# Mutating a minibinder against a Rhodotorula DUF1857 protein

Target, a DUF1857-domain-containing protein from Rhodotorula: MPAFAATRPVNPPGSSPSLTADQLWAGLGIKARNPQQFVPAITACRVVEETEDKVTRIVRFNDGPEIKEEVHFFPPTIAYFEMSPPSPAPPIRITNLVSYGPPPSHDLLLTFSFAPKLPHLADDEARKLSPEELNDKVGEGVEKAIEVIRDMAREGKL

Starting minibinder, 65 residues: SNAEKLDEAFERVMEEVIPEDSEEARAEREAWRYIFVYLFGYVDLDDDDDLLEEAIDFGKRLFSR

Structure prediction before any mutation:
Amino acid sequence: MPAFAATRPVNPPGSSPSLTADQLWAGLGIKARNPQQFVPAITACRVVEETEDKVTRIVRFNDGPEIKEEVHFFPPTIAYFEMSPPSPAPPIRITNLVSYGPPPSHDLLLTFSFAPKLPHLADDEARKLSPEELNDKVGEGVEKAIEVIRDMAREGKL
Amino acid sequence: SNAEKLDEAFERVMEEVIPEDSEEARAEREAWRYIFVYLFGYVDLDDDDDLLEEAIDFGKRLFSR
Repeated sequence: MPAFAATRPVNPPGSSPSLTADQLWAGLGIKARNPQQFVPAITACRVVEETEDKVTRIVRFNDGPEIKEEVHFFPPTIAYFEMSPPSPAPPIRITNLVSYGPPPSHDLLLTFSFAPKLPHLADDEARKLSPEELNDKVGEGVEKAIEVIRDMAREGKL
Repeated sequence: SNAEKLDEAFERVMEEVIPEDSEEARAEREAWRYIFVYLFGYVDLDDDDDLLEEAIDFGKRLFSR
């Protein structure tokens, strides 16, 4: 299965308050430690190890089994999520990436990427979903995450 | 609840895409559940059966063999 990603502007026209890059990054740090606010399907989360640049967490999707994730931080830009399912399934990798658009505005951008290595989908992926359809779906998640962080900023929590 | 709707959607996808019951199949379904949750776990599926069916169709197209 090929990788896919989507980018959305953090501060589209009409948004209020405007988020700074520091506020966005702080919000992504909260997501890493308390994802339930961002992803309602995650019904429990506990941090089991934390270092300067890594959070290891145990999450639960609804009534399903507990899942261990590692979140690696490369501040102020990348939060990198890795989950290792039971053998023989390969690790799944997700990135939350902060970047900027071109001059003169240098608009603040948020990107989510998915890098699965699921072998049986490799040959016909383009016939099933277009890159645009994948971008639209992932982008909905990006926009929702931004609005959760904007709500935190509005409430004075950042 | 949204979590229950998401589980329903995923199980309906897996019944079509990976119906078998083996250690390998269970591990693969767990990996795909992870992807599915992070694609659709932001979406509010409550009280909108059209959105539930869209998630199922998308999942079948994403994971189809």

The binder's second helix lies against target strands bearing Phe61, Glu69, Met83, Ile92, Ile94 and Phe114, beside the loop holding Pro85 and Pro86. Its third helix meets the target's Met1, Leu129 and the helix carrying Lys137.

All structures and outcomes here are computational predictions, untested by experiment. Each round alters the template, the best design so far. Mutated residues belong to the binder, and their contact partners to the target.

## Round 1: L62F

Leu62, in the third helix, touches Met1 and Leu129. With phenylalanine there, predicted affinity falls. The ring also reaches Phe4 and Leu134, but the binder's second helix loses contacts, suggesting that the extra bulk shifts the fit.

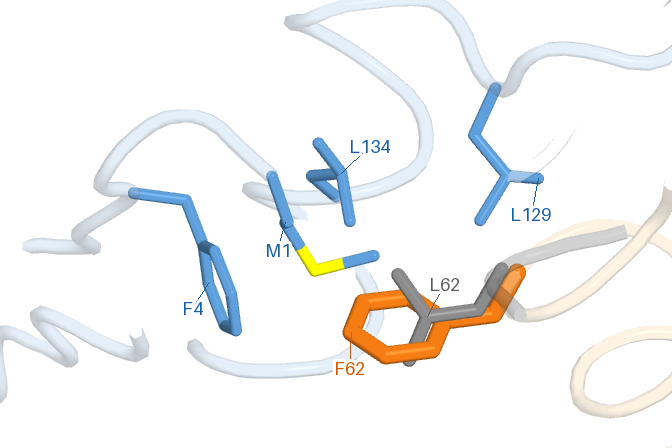
L62F near target Met1, Phe4, Leu129 and Leu134, with the old side chain gray, the new one orange and target residues blue. Dashes in these pictures mark polar contacts in a single prediction; the text goes by what most predictions agree on, which may be fewer bonds.

## Round 2: Y38R+Y42H

Tyr38, in the second helix, lies against Ile94, Phe114 and other nonpolar residues and hydrogen-bonds to Arg57 and Glu69. Tyr42, in the following loop, hydrogen-bonds to Lys31 and touches Phe38, Val39, Phe112, Gly141 and Lys144.

The double mutant is expected to be a stronger binder and becomes the template. Arg38 forms a salt bridge with Glu69, though it sits near the positive Lys31 and Arg57. His42 rests against Glu140, Gly141 and Lys144. This round cannot apportion the credit.

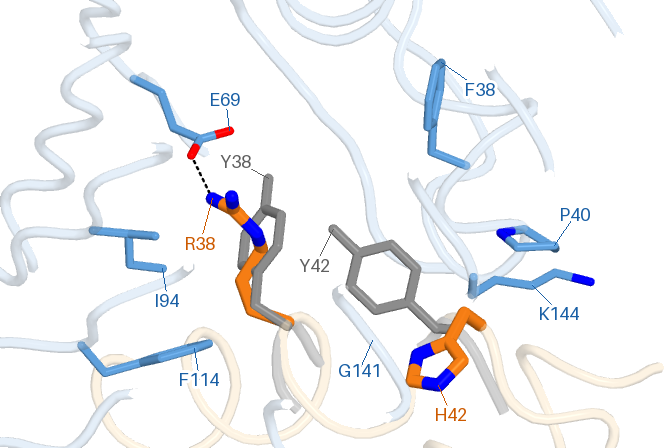
Y38R+Y42H with target Phe38, Glu69, Ile94, Phe114, Gly141 and Lys144.

## Round 3: E30F

Glu30, in the second helix, touches Met83 and Pro86. The mutation is expected to enhance affinity and is carried forward. Phe30 keeps those partners and adds Pro65, Ile67 and Pro85. This nonpolar patch probably suits an aromatic ring better than a carboxylate, which is costly to strip of water.

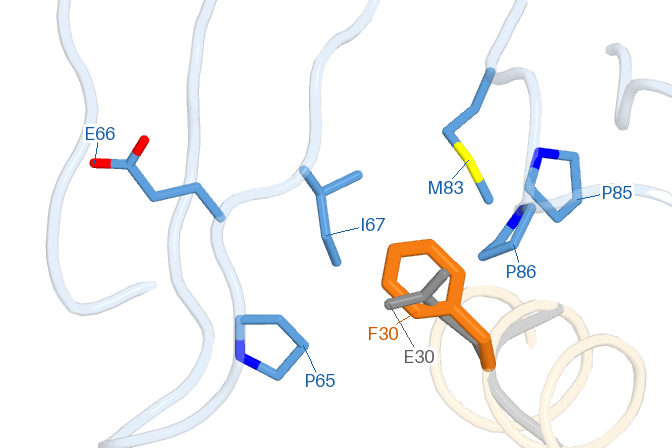
E30F beside target Pro65, Ile67, Met83, Pro85 and Pro86.

## Round 4: L62V

Leu62 still lies against Met1 and Leu129. Valine is inferior by the score, although it retains both partners and makes a backbone hydrogen bond to Met1. Since larger and smaller residues both lose, leucine's size and shape probably fit best.

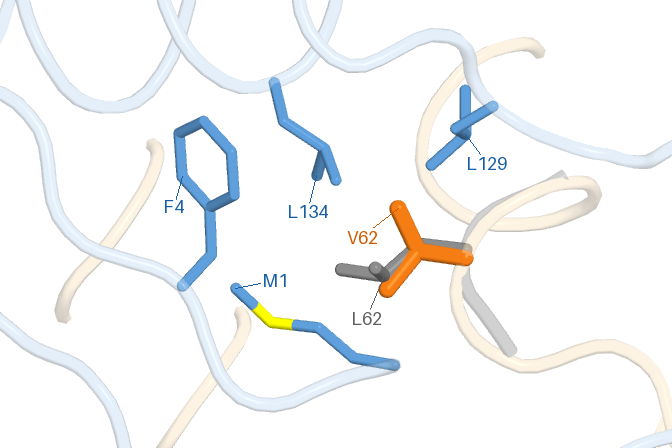
L62V with target Met1, Phe4, Leu129 and Leu134.

## Round 5: L39Q

Leu39, in the second helix, nestles against Phe4 and Phe114. Predicted affinity falls sharply with glutamine, which leaves both rings and hydrogen-bonds to the backbone of Lys137. That bond apparently cannot repay the lost hydrophobic packing.

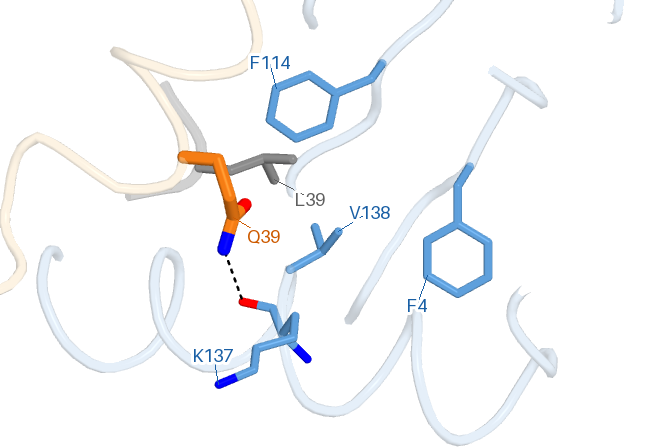
L39Q among target Phe4, Phe114, Lys137 and Val138.

## Round 6: W32A

Trp32, in the second helix, contacts Met1 and Leu118. The alanine variant is superior by the score and becomes the template. Ala32 has no lasting partner, but the binder's Ile18 now meets Leu121, its Ala31 meets Ile92, and its Leu62 forms a backbone hydrogen bond with Ala122. Removing the bulky indole may let the surrounding surfaces settle together.

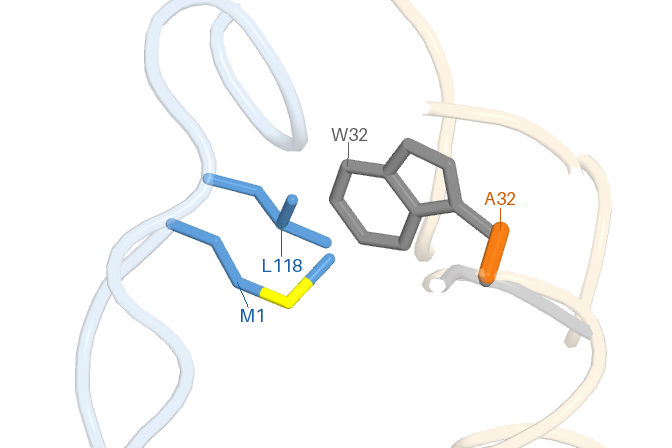
W32A next to target Met1 and Leu118.

## Round 7: F30P

Phe30 covers Pro65, Ile67, Met83, Pro85 and Pro86. Proline is expected to reduce affinity. Like the earlier glutamate, it reaches little of this patch, touching only Pro86. Lacking a backbone NH, it may also disturb the helix.

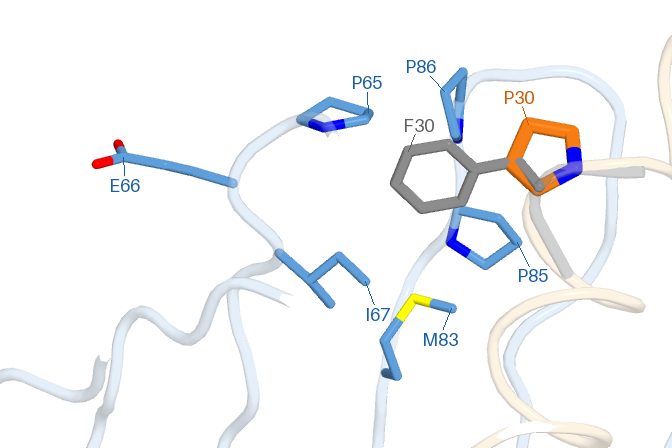
F30P beside target Pro65, Ile67, Met83, Pro85 and Pro86.

## Round 8: E28K+F58L

Glu28, in the second helix, only grazes Ala89 and Pro119, while Phe58, in the third, contacts Leu129, Leu134 and Lys137. Together the mutations are expected to give a much weaker binder. Lys28 reaches Leu121, and Leu58 keeps only Lys137. Losing contact with the target's leucines is a plausible cause, but the charge reversal could contribute too.

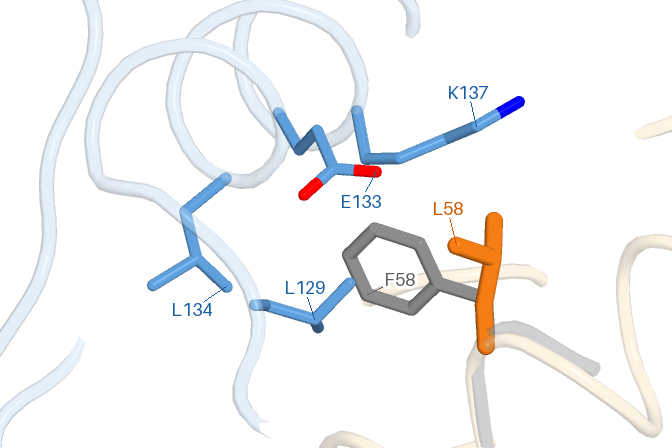
F58L with target Leu129, Glu133, Leu134 and Lys137.

## Round 9: G41W

Gly41, just beyond the second helix, makes a backbone hydrogen bond with Ala41. With tryptophan, predicted affinity falls. The new ring touches Phe38, Val39, Gly141 and Lys144, but the bond to Ala41 disappears. The loop may need a backbone shape that glycine adopts most easily.

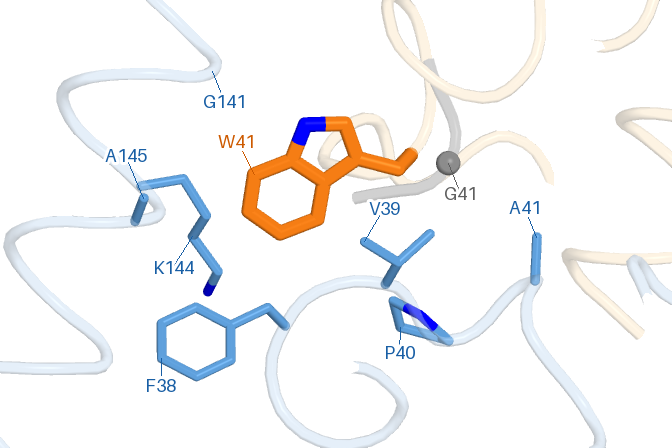
G41W near target Phe38, Val39, Ala41, Gly141 and Lys144.

## Round 10: R38F

Arg38 pairs with Glu69 and touches Ile94 and Phe114, close to Lys31 and Arg57. Phenylalanine leaves predicted affinity about the same, and the template keeps arginine. The ring contacts Ile94, Phe112, Phe114 and Val138. Added nonpolar packing and relief from charge repulsion may offset the lost salt bridge.

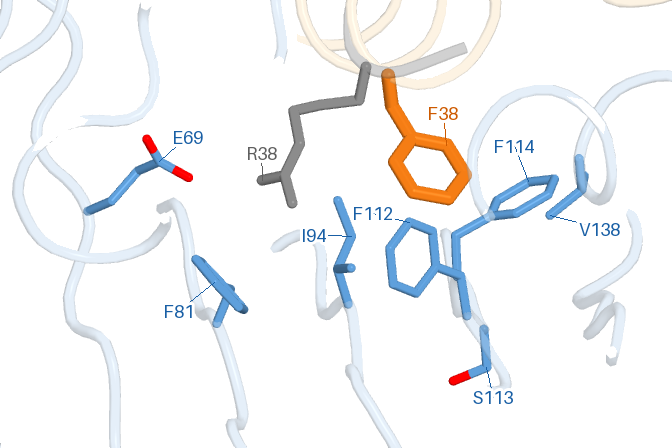
R38F among target Glu69, Ile94, Phe112, Phe114 and Val138.

## Round 11: H42K

His42 rests against Gly141 and Lys144. Lysine is expected to reduce affinity greatly. It touches the same residues plus Glu140, so local contacts do not explain the drop. Its positive charge may be unwelcome beside Lys144, and the binder's C-terminal end also loses hydrogen bonds to Ala122, Asp123 and Arg127.

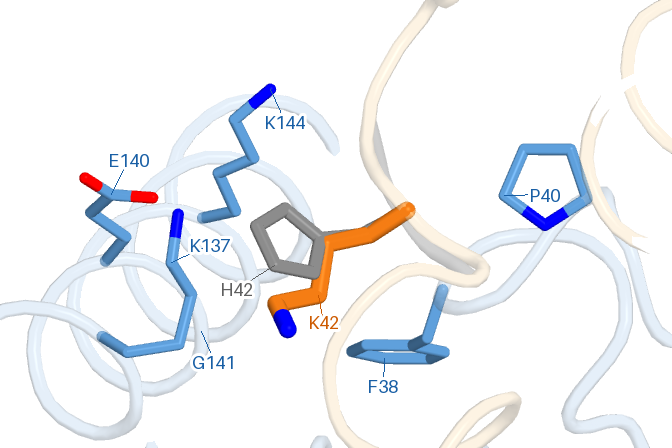
H42K near target Lys137, Glu140, Gly141 and Lys144.

## Round 12: R33E

Arg33, in the second helix, lies against Phe61 and hydrogen-bonds to its backbone. The glutamate variant is inferior by the score. Glu33 only brushes Phe61, probably because it is shorter, and it cannot donate a hydrogen bond to a backbone carbonyl.

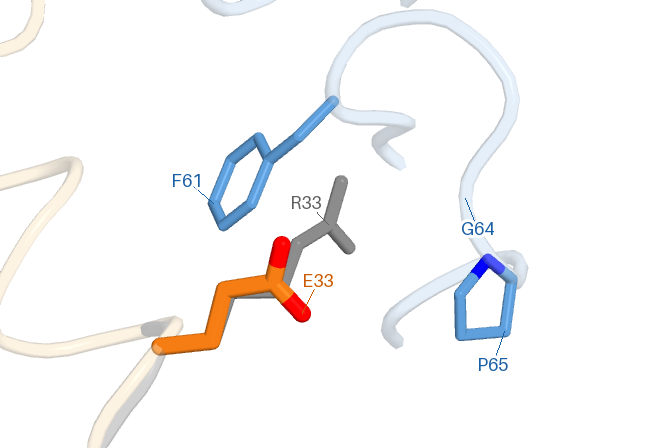
R33E beside target Phe61, Gly64 and Pro65.

## Round 13: H42Y

His42, next to Gly141 and Lys144, reverts to the starting tyrosine. Predicted affinity falls, even though Tyr42 recovers its hydrogen bond to Lys31 and its contacts with Phe38, Val39 and Phe112. Elsewhere the binder loses interactions with Arg127. The position seems to prefer a compact, mostly uncharged residue, which suggests that histidine contributed in round 2.

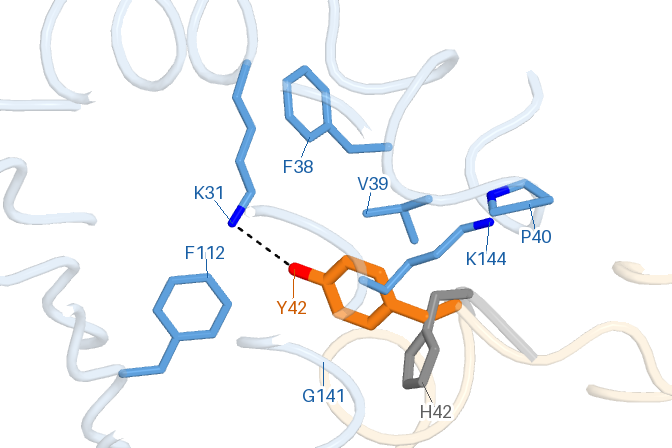
H42Y with target Lys31, Phe38, Val39, Phe112, Gly141 and Lys144.

## Round 14: A31W

Ala31, in the second helix, sits against Pro85, Ile92 and Leu118. The tryptophan variant is expected to be a weaker binder. Its ring extends to Met1, Ala89, Pro116 and Leu121, but the binder's Glu16 and Ile18 lose Arg127 and Leu121, respectively. As at position 32, bulk may hold this target loop away.

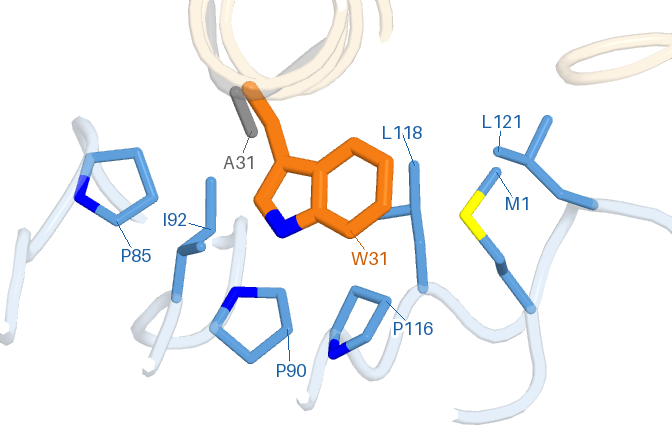
A31W among target Met1, Pro85, Ile92, Pro116, Leu118 and Leu121.

## Round 15: E16F+F63N

Glu16, in the first helix, forms a salt bridge with Arg127, and Phe63, in the third, contacts Met1. The pair is far inferior by the score. Phe16 touches Arg127 but cannot pair with its charge, while Asn63 only skims Met1 and Leu121. Binder backbone bonds to Ala122 also vanish. Either mutation, or both, could be responsible.

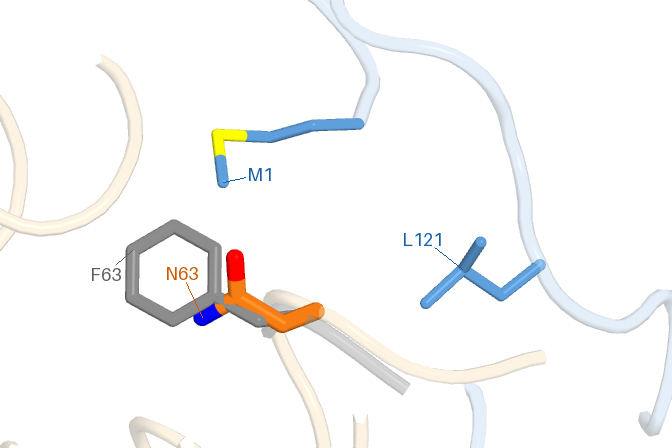
F63N near target Met1 and Leu121.

## Round 16: Y34N+V37A

In the second helix, Tyr34 contacts Phe61, Ile67, Met83, Ile92 and Ile94 and hydrogen-bonds to Glu69, while Val37 touches Phe61. These mutations are expected to reduce affinity. Asn34 retains only Phe61 and Met83, and Ala37 still meets Phe61. Losing the tyrosine's broad reach is the likelier cause, though neither change is tested alone.

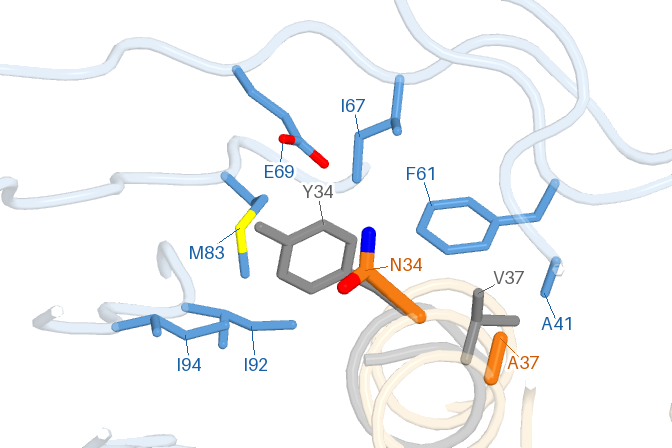
Y34N+V37A against target Phe61, Ile67, Glu69, Met83, Ile92 and Ile94.

## The resulting design

The best design is the template from round 6, carrying E30F+W32A+Y38R+Y42H. It is expected to be a much stronger binder than the starting design, and its interface is predicted with confidence.

Final sequence: SNAEKLDEAFERVMEEVIPEDSEEARAERFAARYIFVRLFGHVDLDDDDDLLEEAIDFGKRLFSR

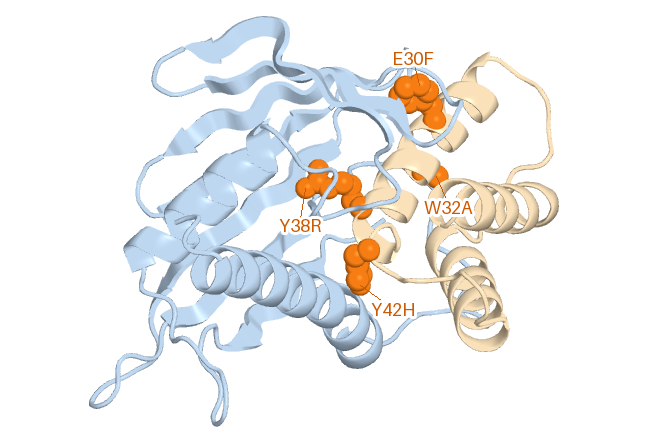
The final complex, with the target pale blue, the binder pale orange and side chains that differ from the start as orange spheres.

## What this target wants

The predictions favor a second helix with an aromatic ring at 30 over the target's proline-rich patch, leucine at 39 against Phe4 and Phe114, and arginine at 33 reaching the Phe61 backbone. Binder position 38 accepts either arginine, for Glu69, or phenylalanine, for the nonpolar surface beside it. Small residues are favored at 31 and 32, glycine at 41, histidine at 42 and leucine at 62.

The binder's Tyr34, Phe58, Phe63 and Glu16 also look worth keeping, though the evidence comes from paired mutations. The predictions disfavor glutamine at 39, lysine at 42, proline at 30 and tryptophan at 31, 32 or 41. Larger side chains often gain local contacts while costing others elsewhere, so each mutation is best judged across the whole interface.